# Design review: a nanobody against a globin-domain protein

The starting design was a 114-residue nanobody that sat against a helical face of its target, a globin family profile domain-containing protein, mainly through CDR2. All structures and binding effects described here were predicted by computer, and none was measured in a laboratory.

Target sequence: MKLSDLLSIHESLELAAERVDDLVPLVYERFFALRPDARALFGNDALGRGRMFNETLTMILECTQEVGYLEGIVEREVGDHREYGATLSMYESYFEAVVQAMQDAVGESWTPSHEESWRRQLKHLMSIVARHAQIADGPLNH

Starting nanobody: QVQLVESGGGLVQAGGSLRLSCAASGSIPSSKKIGWYRQAPGKQRELVAAILLFDVLVYADSVKGRFTLSRDNAKNTVYLQMNSLKPEDTAVYYCNVGSVSEYWGQGTQVTVSS

The two are predicted to dock like this:
């Protein structure tokens, strides 16, 4: 992943931080709209929702790091969410919700560069998540 | 409003070392990128190293393994340790907080002679 993509993503996070107090509710409102079945899993755990979002940001920002380090983070996250009954298609919907929440938070300052950089990084992260799901228990049903 | 003052630049022979400092006038929000950029004559300004959210450190490929970024929050200061300097590292080095449109220092000249 290019350093310019990482800087573009970080710029959008800084813009969002100036405009909203907390991105987590925006992300999860979008996520639950896309995946109503996820509400039973995550709806009553505000600390878990916050932790999951911060860990997602960490994985996004660390994607330019060495593969072994990122793989370790992803392995832990997949294991934790499998215990909650999360499916692979829930990860896809969650990442979509993250982008939509960012776009909403940044508003008129959201650029095509922001969009492209987020989409590339999340596609890369999704491929790693899918690989780890296949190694552990085989493919998760979408 | 954050004011940034760079120091530590100078003339050094190839293979030598310098440590740049960027002193901030106040606390820097943890969400803001803190970075070093450089601009050589006739070239565009380029990122050298940055501290991102969650203290994620990033470096330009040209400086990986030679430069080390660190911070001292008690002093509101960020350091760039530059080792094994090469003539191509010659540039004005700028400290930046936030986006490229936000806070910049005045710059400090680094000249590496062959």
């Amino acid at each position: 992943m290019k350093l310019s993509d990482l800087l573009s993503i970080h710029e959008s996070l800084e813009l969002a931080a100036e405009r909203v107090d907390d991105l987590v509710p925006l992300v999860y409102e979008r996520f639950f709209a896309l995946r109503p079945d996820a509400r039973a899993l995550f709806g009553n755990d505000a600390l878990g929702r916050g932790r999951m979002f911060n860990e997602t940001l960490t994985m996004i920002l660390e994607c330019t790091q060495e593969v072994g380090y990122l793989e370790g983070i992803v392995e832990r996250e997949v294991g934790d969410h499998r215990e909650y009954g999360a499916t692979l298609s829930m990860y896809e919907s969650y990442f979509e919700a993250v982008v939509q929440a960012m776009q909403d938070a940044v508003g008129e300052s959201w650029t095509p560069s922001h969009e492209e950089s987020w989409r590339r990084q999340l596609k890369h992260l999704m491929s790693i998540v899918a690989r780890h799901a296949q190694i552990a228990d085989g493919p998760l049903n979408h | 409003q954050v004011q940034l003052v760079e120091s530590g630049g100078g003339l050094v022979q190839a293979g030598g070392s310098l440590r740049l400092s960027c002193a901030a006038s106040g606390s820097i929000p943890s969400s803001k990128k803190i970075g070093w950029y450089r601009q050589a004559p006739g070239k565009q300004r380029e990122l050298v190293a940055a501290i991102l959210l969650f203290d994620v450190l990033v470096y330009a490929d040209s400086v990986k393994g030679r430069f080390t970024l660190s911070r001292d929050n008690a002093k509101n200061t960020v350091y760039l340790q530059m080792n094994s300097l090469k003539p191509e590292d010659t540039a004005v080095y700028y400290c930046n907080v936030g986006s490229v449109s936000e806070y910049w220092g005045q710059g400090t000249q680094v000249t590496v002679s062959s």

Residues are numbered sequentially along each chain, without an antibody numbering scheme.

In CDR2, Leu52 and Leu53 met target His10, with Leu52 also reaching Leu6. Binder Phe54 and Val56 covered the target stretch from Asn54 to Glu62, while binder Val58 and framework Leu47 rested on target Leu3, the latter also on Leu7.

An acidic patch faced the other loops. Binder Lys32 formed a salt bridge with target Glu18, and Lys33 a backbone hydrogen bond with target Glu14. Glu102 of CDR3 lay near both glutamates, whose negative charge it shared.

Each candidate was made from the best design so far, called the parent, and compared with it.

## 1. L53F/F54I/S99D

Binder Leu53 had packed against target His10 and made a backbone hydrogen bond to it. Phe54 had covered target Asn54, Leu57 and Thr58, and Ser99 had grazed target Glu11 and Glu14. The candidate scored far below the parent and had no reliable pose. Aspartate may have been repelled by the glutamates, but the reshaped CDR2 could equally have been responsible.

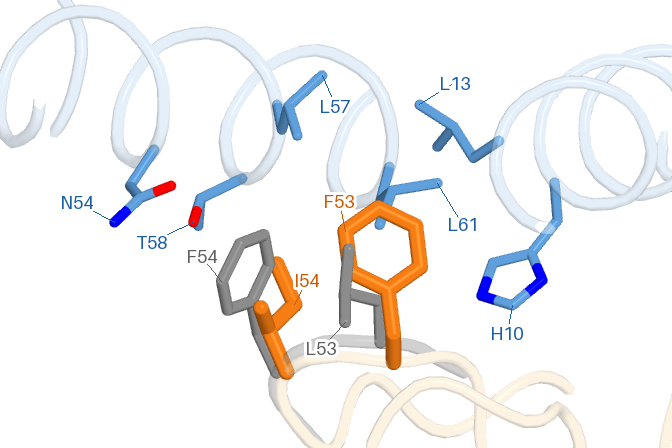
L53F/F54I laid onto the parent's pose near target His10 and Leu57, with old side chains gray, new ones orange and target residues blue. Each close-up shows one of several predicted models, with close polar atoms joined by dashes; only those that persist from model to model count as bonds in the text.

## 2. K32N/K33Y/G98W

Binder Lys32 had paired with target Glu18, Lys33 had contacted target Leu7 and Glu14, and Gly98 had brushed that same Glu14. This combination heavily underperformed in silico and could not be placed with confidence. Removing positive charges beside an acidic patch and crowding a glycine site were both plausible causes.

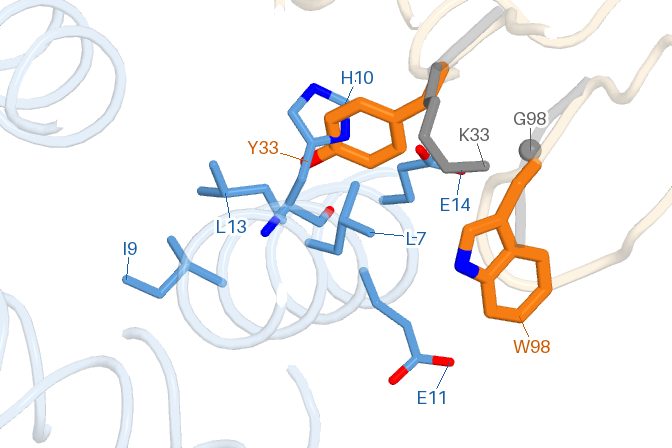
K33Y/G98W overlaid on the parent's pose beside target Leu7, Glu11 and Glu14.

## 3. S31N/V56I/L57K

Binder Ser31 had lightly touched target His10, Glu14 and Ala17, and Val56 had rested on target Leu61 and Glu62. Binder Leu57 had no lasting contact. The candidate scored above the parent, and all three substitutions were carried forward.

Ile56 kept valine's contacts and added target Thr58, while Asn31 stayed peripheral and Lys57 found no steady partner. Isoleucine's extra carbon may have improved the packing, although its contribution was not isolated.

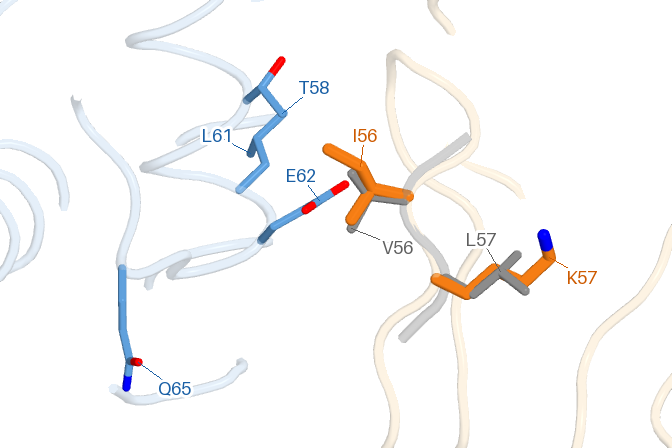
V56I/L57K with target Thr58, Leu61, Glu62 and Gln65.

## 4. L53F/F54D/I56V

Binder Leu53 had engaged target His10, while Phe54 and Ile56 together had covered target Asn54, Leu57, Thr58, Leu61 and Glu62. The result scored far below the parent, with no dependable pose. Three neighbouring packing residues changed together, so the loss could not be assigned to one.

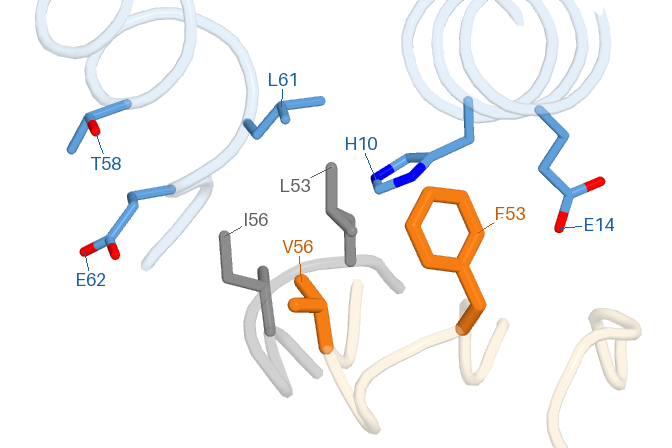
I56V and L53F near target His10, Thr58, Leu61 and Glu62.

## 5. F54W

Binder Phe54 had lain across target Asn54, Leu57 and Thr58. Tryptophan there underperformed by a wide margin in silico. No trustworthy pose remained to inspect, but the larger double ring probably fitted this part of the helix poorly.

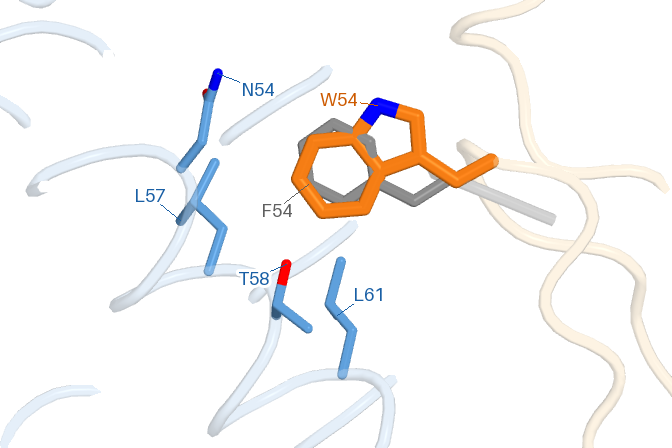
F54W beside target Asn54, Leu57, Thr58 and Leu61.

## 6. I56A/V58G/Y59W

Binder Ile56 had packed against target Thr58, Leu61 and Glu62. Val58 had sat on target Leu3, which Tyr59 only skimmed. The candidate scored far below the parent, and its placement was uncertain. Trimming two side chains likely removed useful nonpolar surface, though glycine's flexibility or tryptophan's bulk may also have mattered.

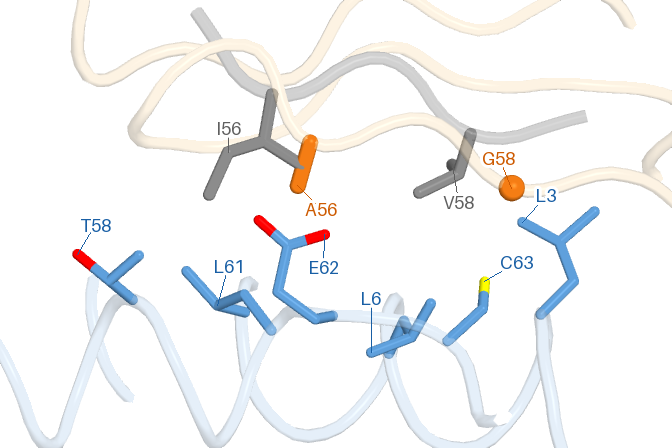
I56A/V58G with target Leu3, Leu6, Thr58, Leu61 and Glu62.

## 7. F54D

The ring of binder Phe54 had touched target Asn54, Leu57 and Thr58, all uncharged. With aspartate in its place, the design greatly underperformed in silico and lacked a reliable pose. Burying a charge without an opposite charge is costly, which offered a likely explanation. This substitution alone could have accounted for the outcome of candidate 4.

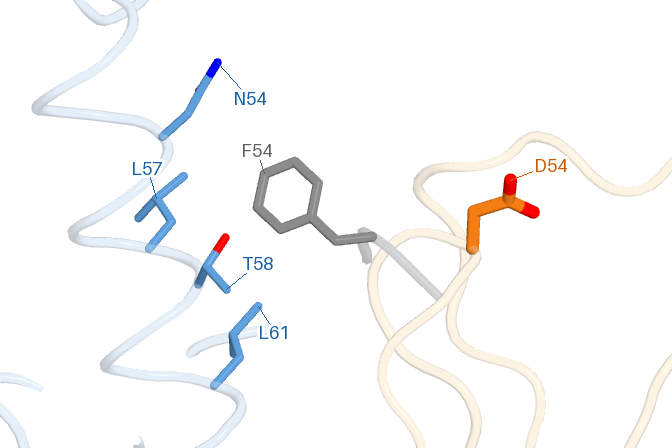
F54D laid onto the parent's pose at target Asn54, Leu57 and Thr58.

## 8. F54Y/I56V/G98A

Binder Phe54 and Ile56 had packed around target Thr58, and Gly98 had just reached target Glu14. Although each substitution was chemically modest, together they scored far below the parent. Without a confident placement, added bulk at positions 54 and 98 could not be separated from reduced packing at 56.

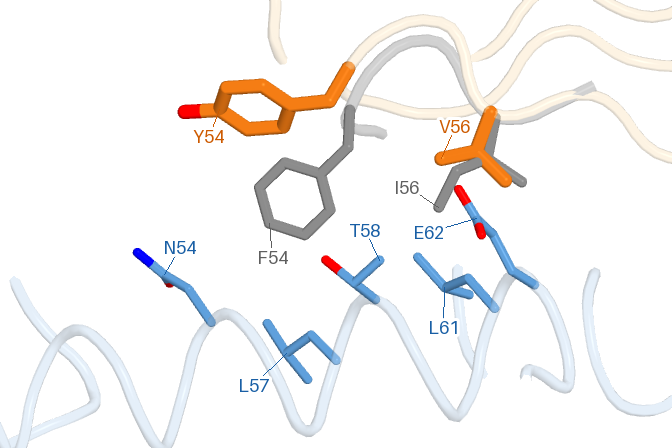
F54Y/I56V overlaid on the parent's pose near target Asn54, Thr58 and Glu62.

## 9. F54Y

This substitution added only a hydroxyl to the binder ring that had met target Asn54, Leu57 and Thr58. It sharply underperformed in silico, leaving no dependable pose. The site may have lacked room or a hydrogen-bond partner at the ring's tip. The other changes in candidate 8 were therefore not needed for a large loss.

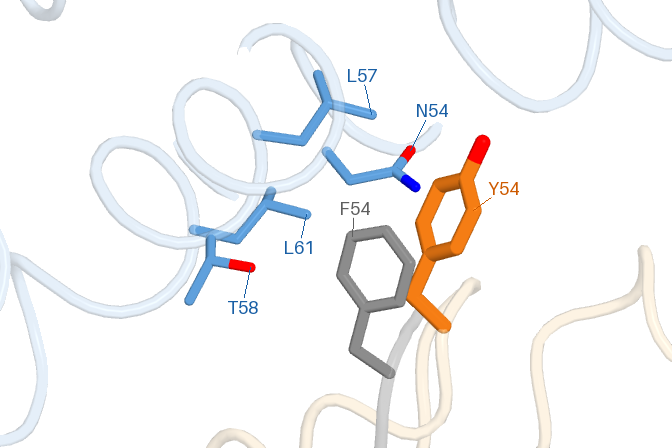
F54Y with target Asn54, Leu57, Thr58 and Leu61.

## 10. S101K

Binder Ser101, in CDR3, had made no persistent contact with the target. The lysine variant scored above the parent and replaced it.

Lys101 had no steady partner either, but contacts shifted elsewhere. Hydrogen bonds involving backbone atoms appeared from binder Lys57 to target Gln65, binder Lys64 to target Thr64, and binder Ser99 to target Glu14. That glutamate lost a salt bridge it had made with binder Lys32 in the parent, but also its unfavorable closeness to binder Glu102. The benefit therefore seemed indirect, perhaps from a resettled loop or a better charge balance against the acidic target.

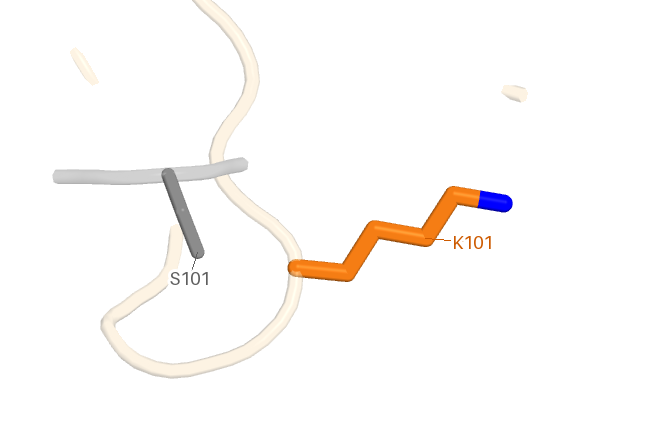
S101K with the old binder laid onto the new pose and no target residue close enough to draw.

## 11. N31Y/L53Y/S99N

Binder Asn31 had grazed target His10, Glu14 and Ala17, and Leu53 had held target His10. Ser99 had packed against target Glu11 and hydrogen-bonded to Glu14. The candidate scored far below the parent and gave no credible pose. The tyrosines may have crowded the helix, or asparagine may have disrupted serine's bonding.

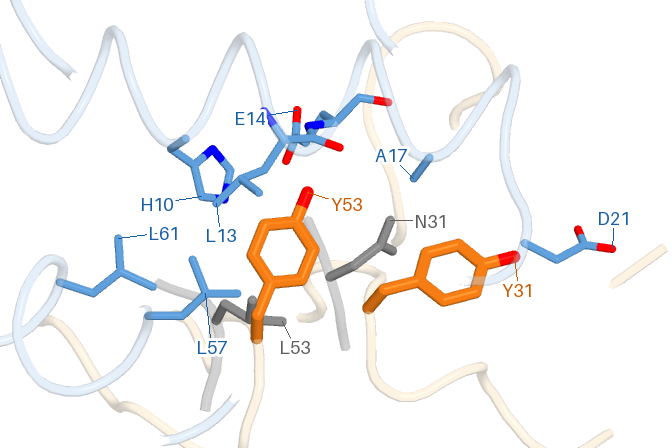
L53Y and N31Y near target His10, Leu13, Glu14 and Ala17.

## 12. L53I

Binder Leu53 had met target His10 through packing and a backbone hydrogen bond. Isoleucine scored about level with the parent and was not adopted. It preserved both interactions and reached target Leu61, while the bonds from binder Lys57 and Lys64 to the target loop disappeared. The position apparently tolerated another aliphatic residue of the same size.

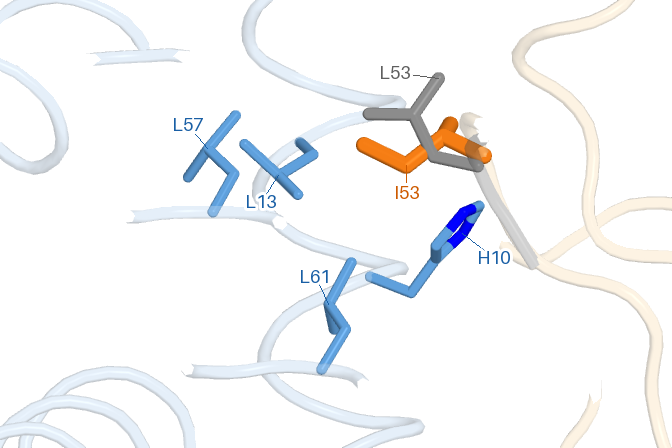
L53I among target His10, Leu13, Leu57 and Leu61.

## 13. F54N

Binder Phe54 had supplied a nonpolar face to target Asn54, Leu57 and Thr58. The asparagine variant roughly matched the parent in silico, and the parent was retained.

The new residue hydrogen-bonded to target Asn54 and Thr58, although binder Lys57 and Lys64 lost their bonds to the target loop. Polar bonding seemingly substituted for ring packing. The contrast with similarly sized aspartate suggested that charge, or the lack of a side-chain hydrogen-bond donor, had hurt candidate 7 more than losing the ring.

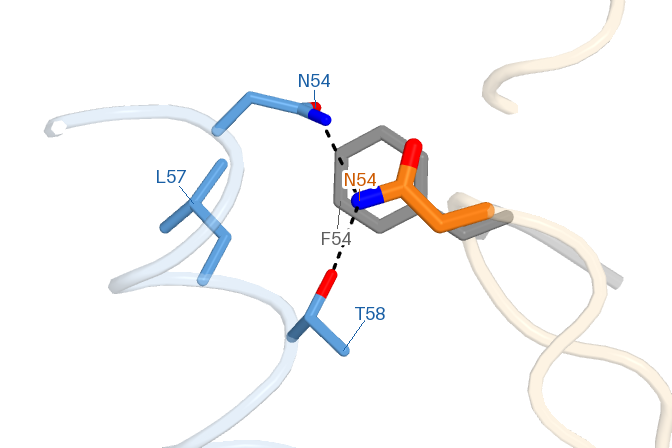
F54N facing target Asn54, Leu57 and Thr58.

## 14. F54K/I56T/S99K

Binder Phe54 and Ile56 had covered the helix around target Thr58, and Ser99 had engaged target Glu11 and Glu14. This set scored far below the parent, with no reliable placement. Lysine might suit nearby glutamates, but any such benefit was perhaps outweighed by a buried charge at 54, poorer packing at 56 or the loss of serine's bonds.

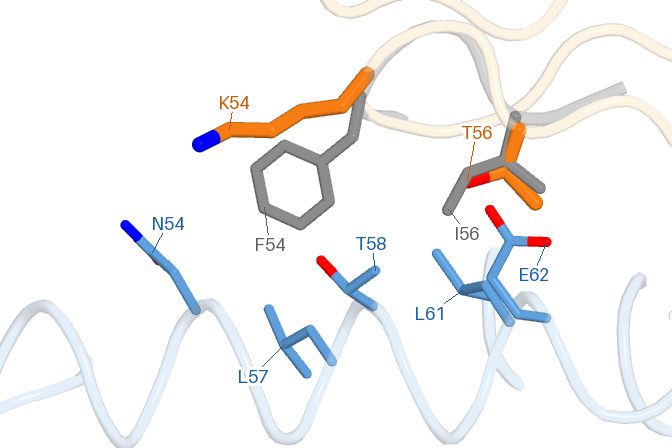
F54K/I56T laid onto the parent's pose near target Leu57, Thr58 and Leu61.

## 15. V58T

Binder Val58 had rested against target Leu3. Threonine scored about the same and was not carried forward. It packed against target Leu6 instead, which binder Leu52 also picked up, while binder Lys57 lost its bond to target Gln65. Keeping valine's branched shape probably made the hydroxyl acceptable.

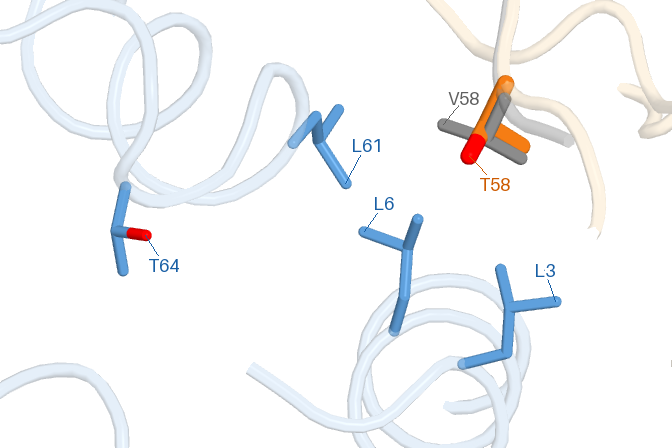
V58T with target Leu3, Leu6, Leu61 and Thr64.

## 16. N31H/F54T/Y59V

Binder Asn31 had lightly touched target His10, Glu14 and Ala17, and Tyr59 had brushed target Leu3. Phe54 had covered target Asn54, Leu57 and Thr58. In silico, the candidate underperformed severely.

His31 packed against target Glu14 and Ala17 and hydrogen-bonded to Glu18, and binder Leu53 gained target Leu13. However, Thr54 scarcely reached target Thr58, and Val59 had no stable contact. Binder Val58, Lys64 and Val100 also lost their respective contacts with target Leu3, Thr64 and Glu14. The gains apparently could not offset these scattered losses.

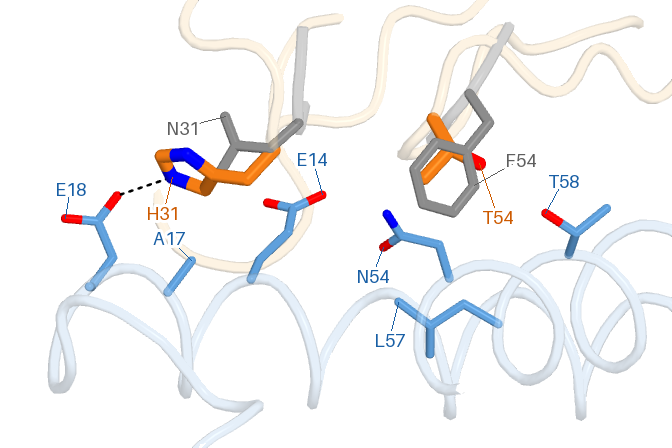
N31H/F54T near target Glu14, Ala17, Glu18 and Thr58.

## 17. L52Q/G98L/S99G

Binder Leu52 had leaned on target His10, Gly98 had grazed target Glu14, and Ser99 had contacted target Glu11 and Glu14. The design scored far below the parent and could not be positioned confidently. Added polarity at 52, crowding at 98 and removal of the serine hydroxyl were all possible causes.

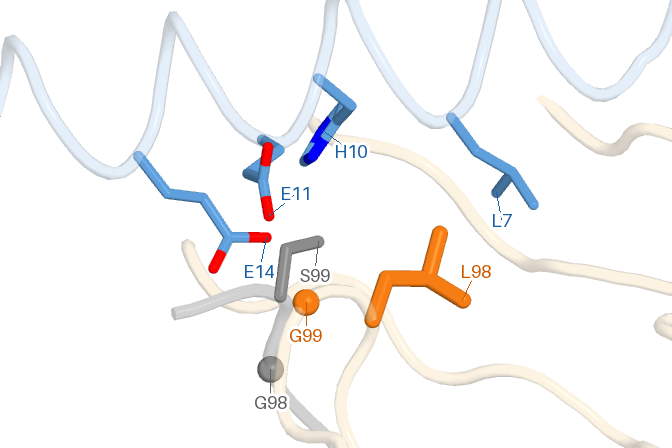
S99G and G98L overlaid on the parent's pose beside target His10, Glu11 and Glu14.

## 18. N31Q/F54W/I56V

Binder Asn31 had skimmed target His10, Glu14 and Ala17, while Phe54 and Ile56 had both packed against target Thr58 and its neighbours. The combination substantially underperformed in silico, scoring far below the parent.

Gln31 met target Ala17, Trp54 met target Asn54, Leu57 and Leu61, and Val56 kept target Leu61 and Glu62. Neither CDR2 residue still packed against Thr58, and binder Lys64 lost its bond to target Thr64. Tryptophan was a likely contributor, given its effect alone in candidate 5.

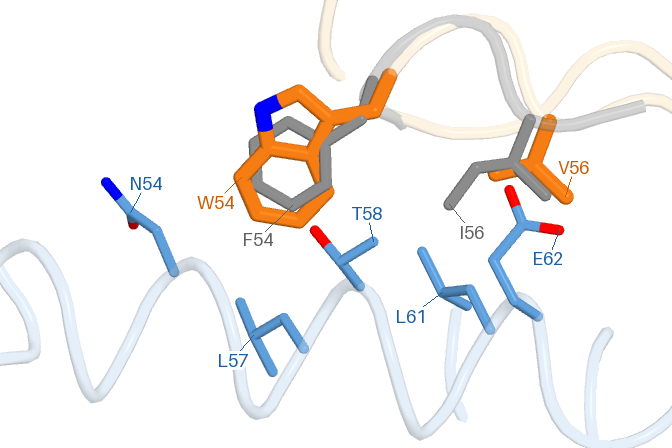
F54W/I56V with target Asn54, Leu57, Thr58, Leu61 and Glu62.

## The resulting design and what the target wants

Candidate 10 was the best overall. It carried S31N/V56I/L57K/S101K, scored far above the starting design and had a confidently predicted interface.

Final nanobody: QVQLVESGGGLVQAGGSLRLSCAASGSIPSNKKIGWYRQAPGKQRELVAAILLFDIKVYADSVKGRFTLSRDNAKNTVYLQMNSLKPEDTAVYYCNVGSVKEYWGQGTQVTVSS

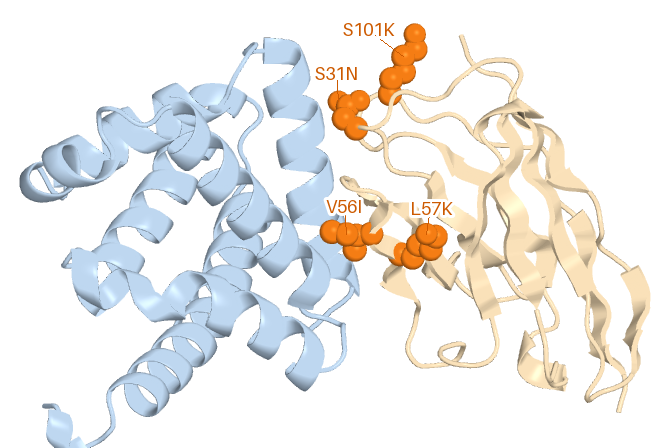
The final complex, with the target pale blue, the binder pale orange and side chains that differ from the start as orange spheres.

The predictions favored a closely fitted, mostly nonpolar CDR2. Binder Leu52 and either leucine or isoleucine at 53 covered target His10, and Ile56 spanned target Thr58, Leu61 and Glu62. Position 54 accepted phenylalanine for packing or asparagine for hydrogen bonding. Framework Leu47 and a small branched residue at 58, valine or threonine, met the target's N-terminal leucines.

Around that core, the favored design held target Glu14 with binder Lys33, Ser99 and Val100, and reached the target's Thr64 and Gln65 with binder Lys64 and Lys57. Lysine at 101 was the only substitution that improved predicted binding on its own, despite lacking a steady contact.

The predictions argued most clearly against tryptophan, tyrosine or aspartate at binder position 54. They also disfavored aromatics at 53, smaller residues at 56, larger ones at 98, and replacement of Ser99 or the CDR1 lysines, but these were tested only in combinations and remained weaker warnings.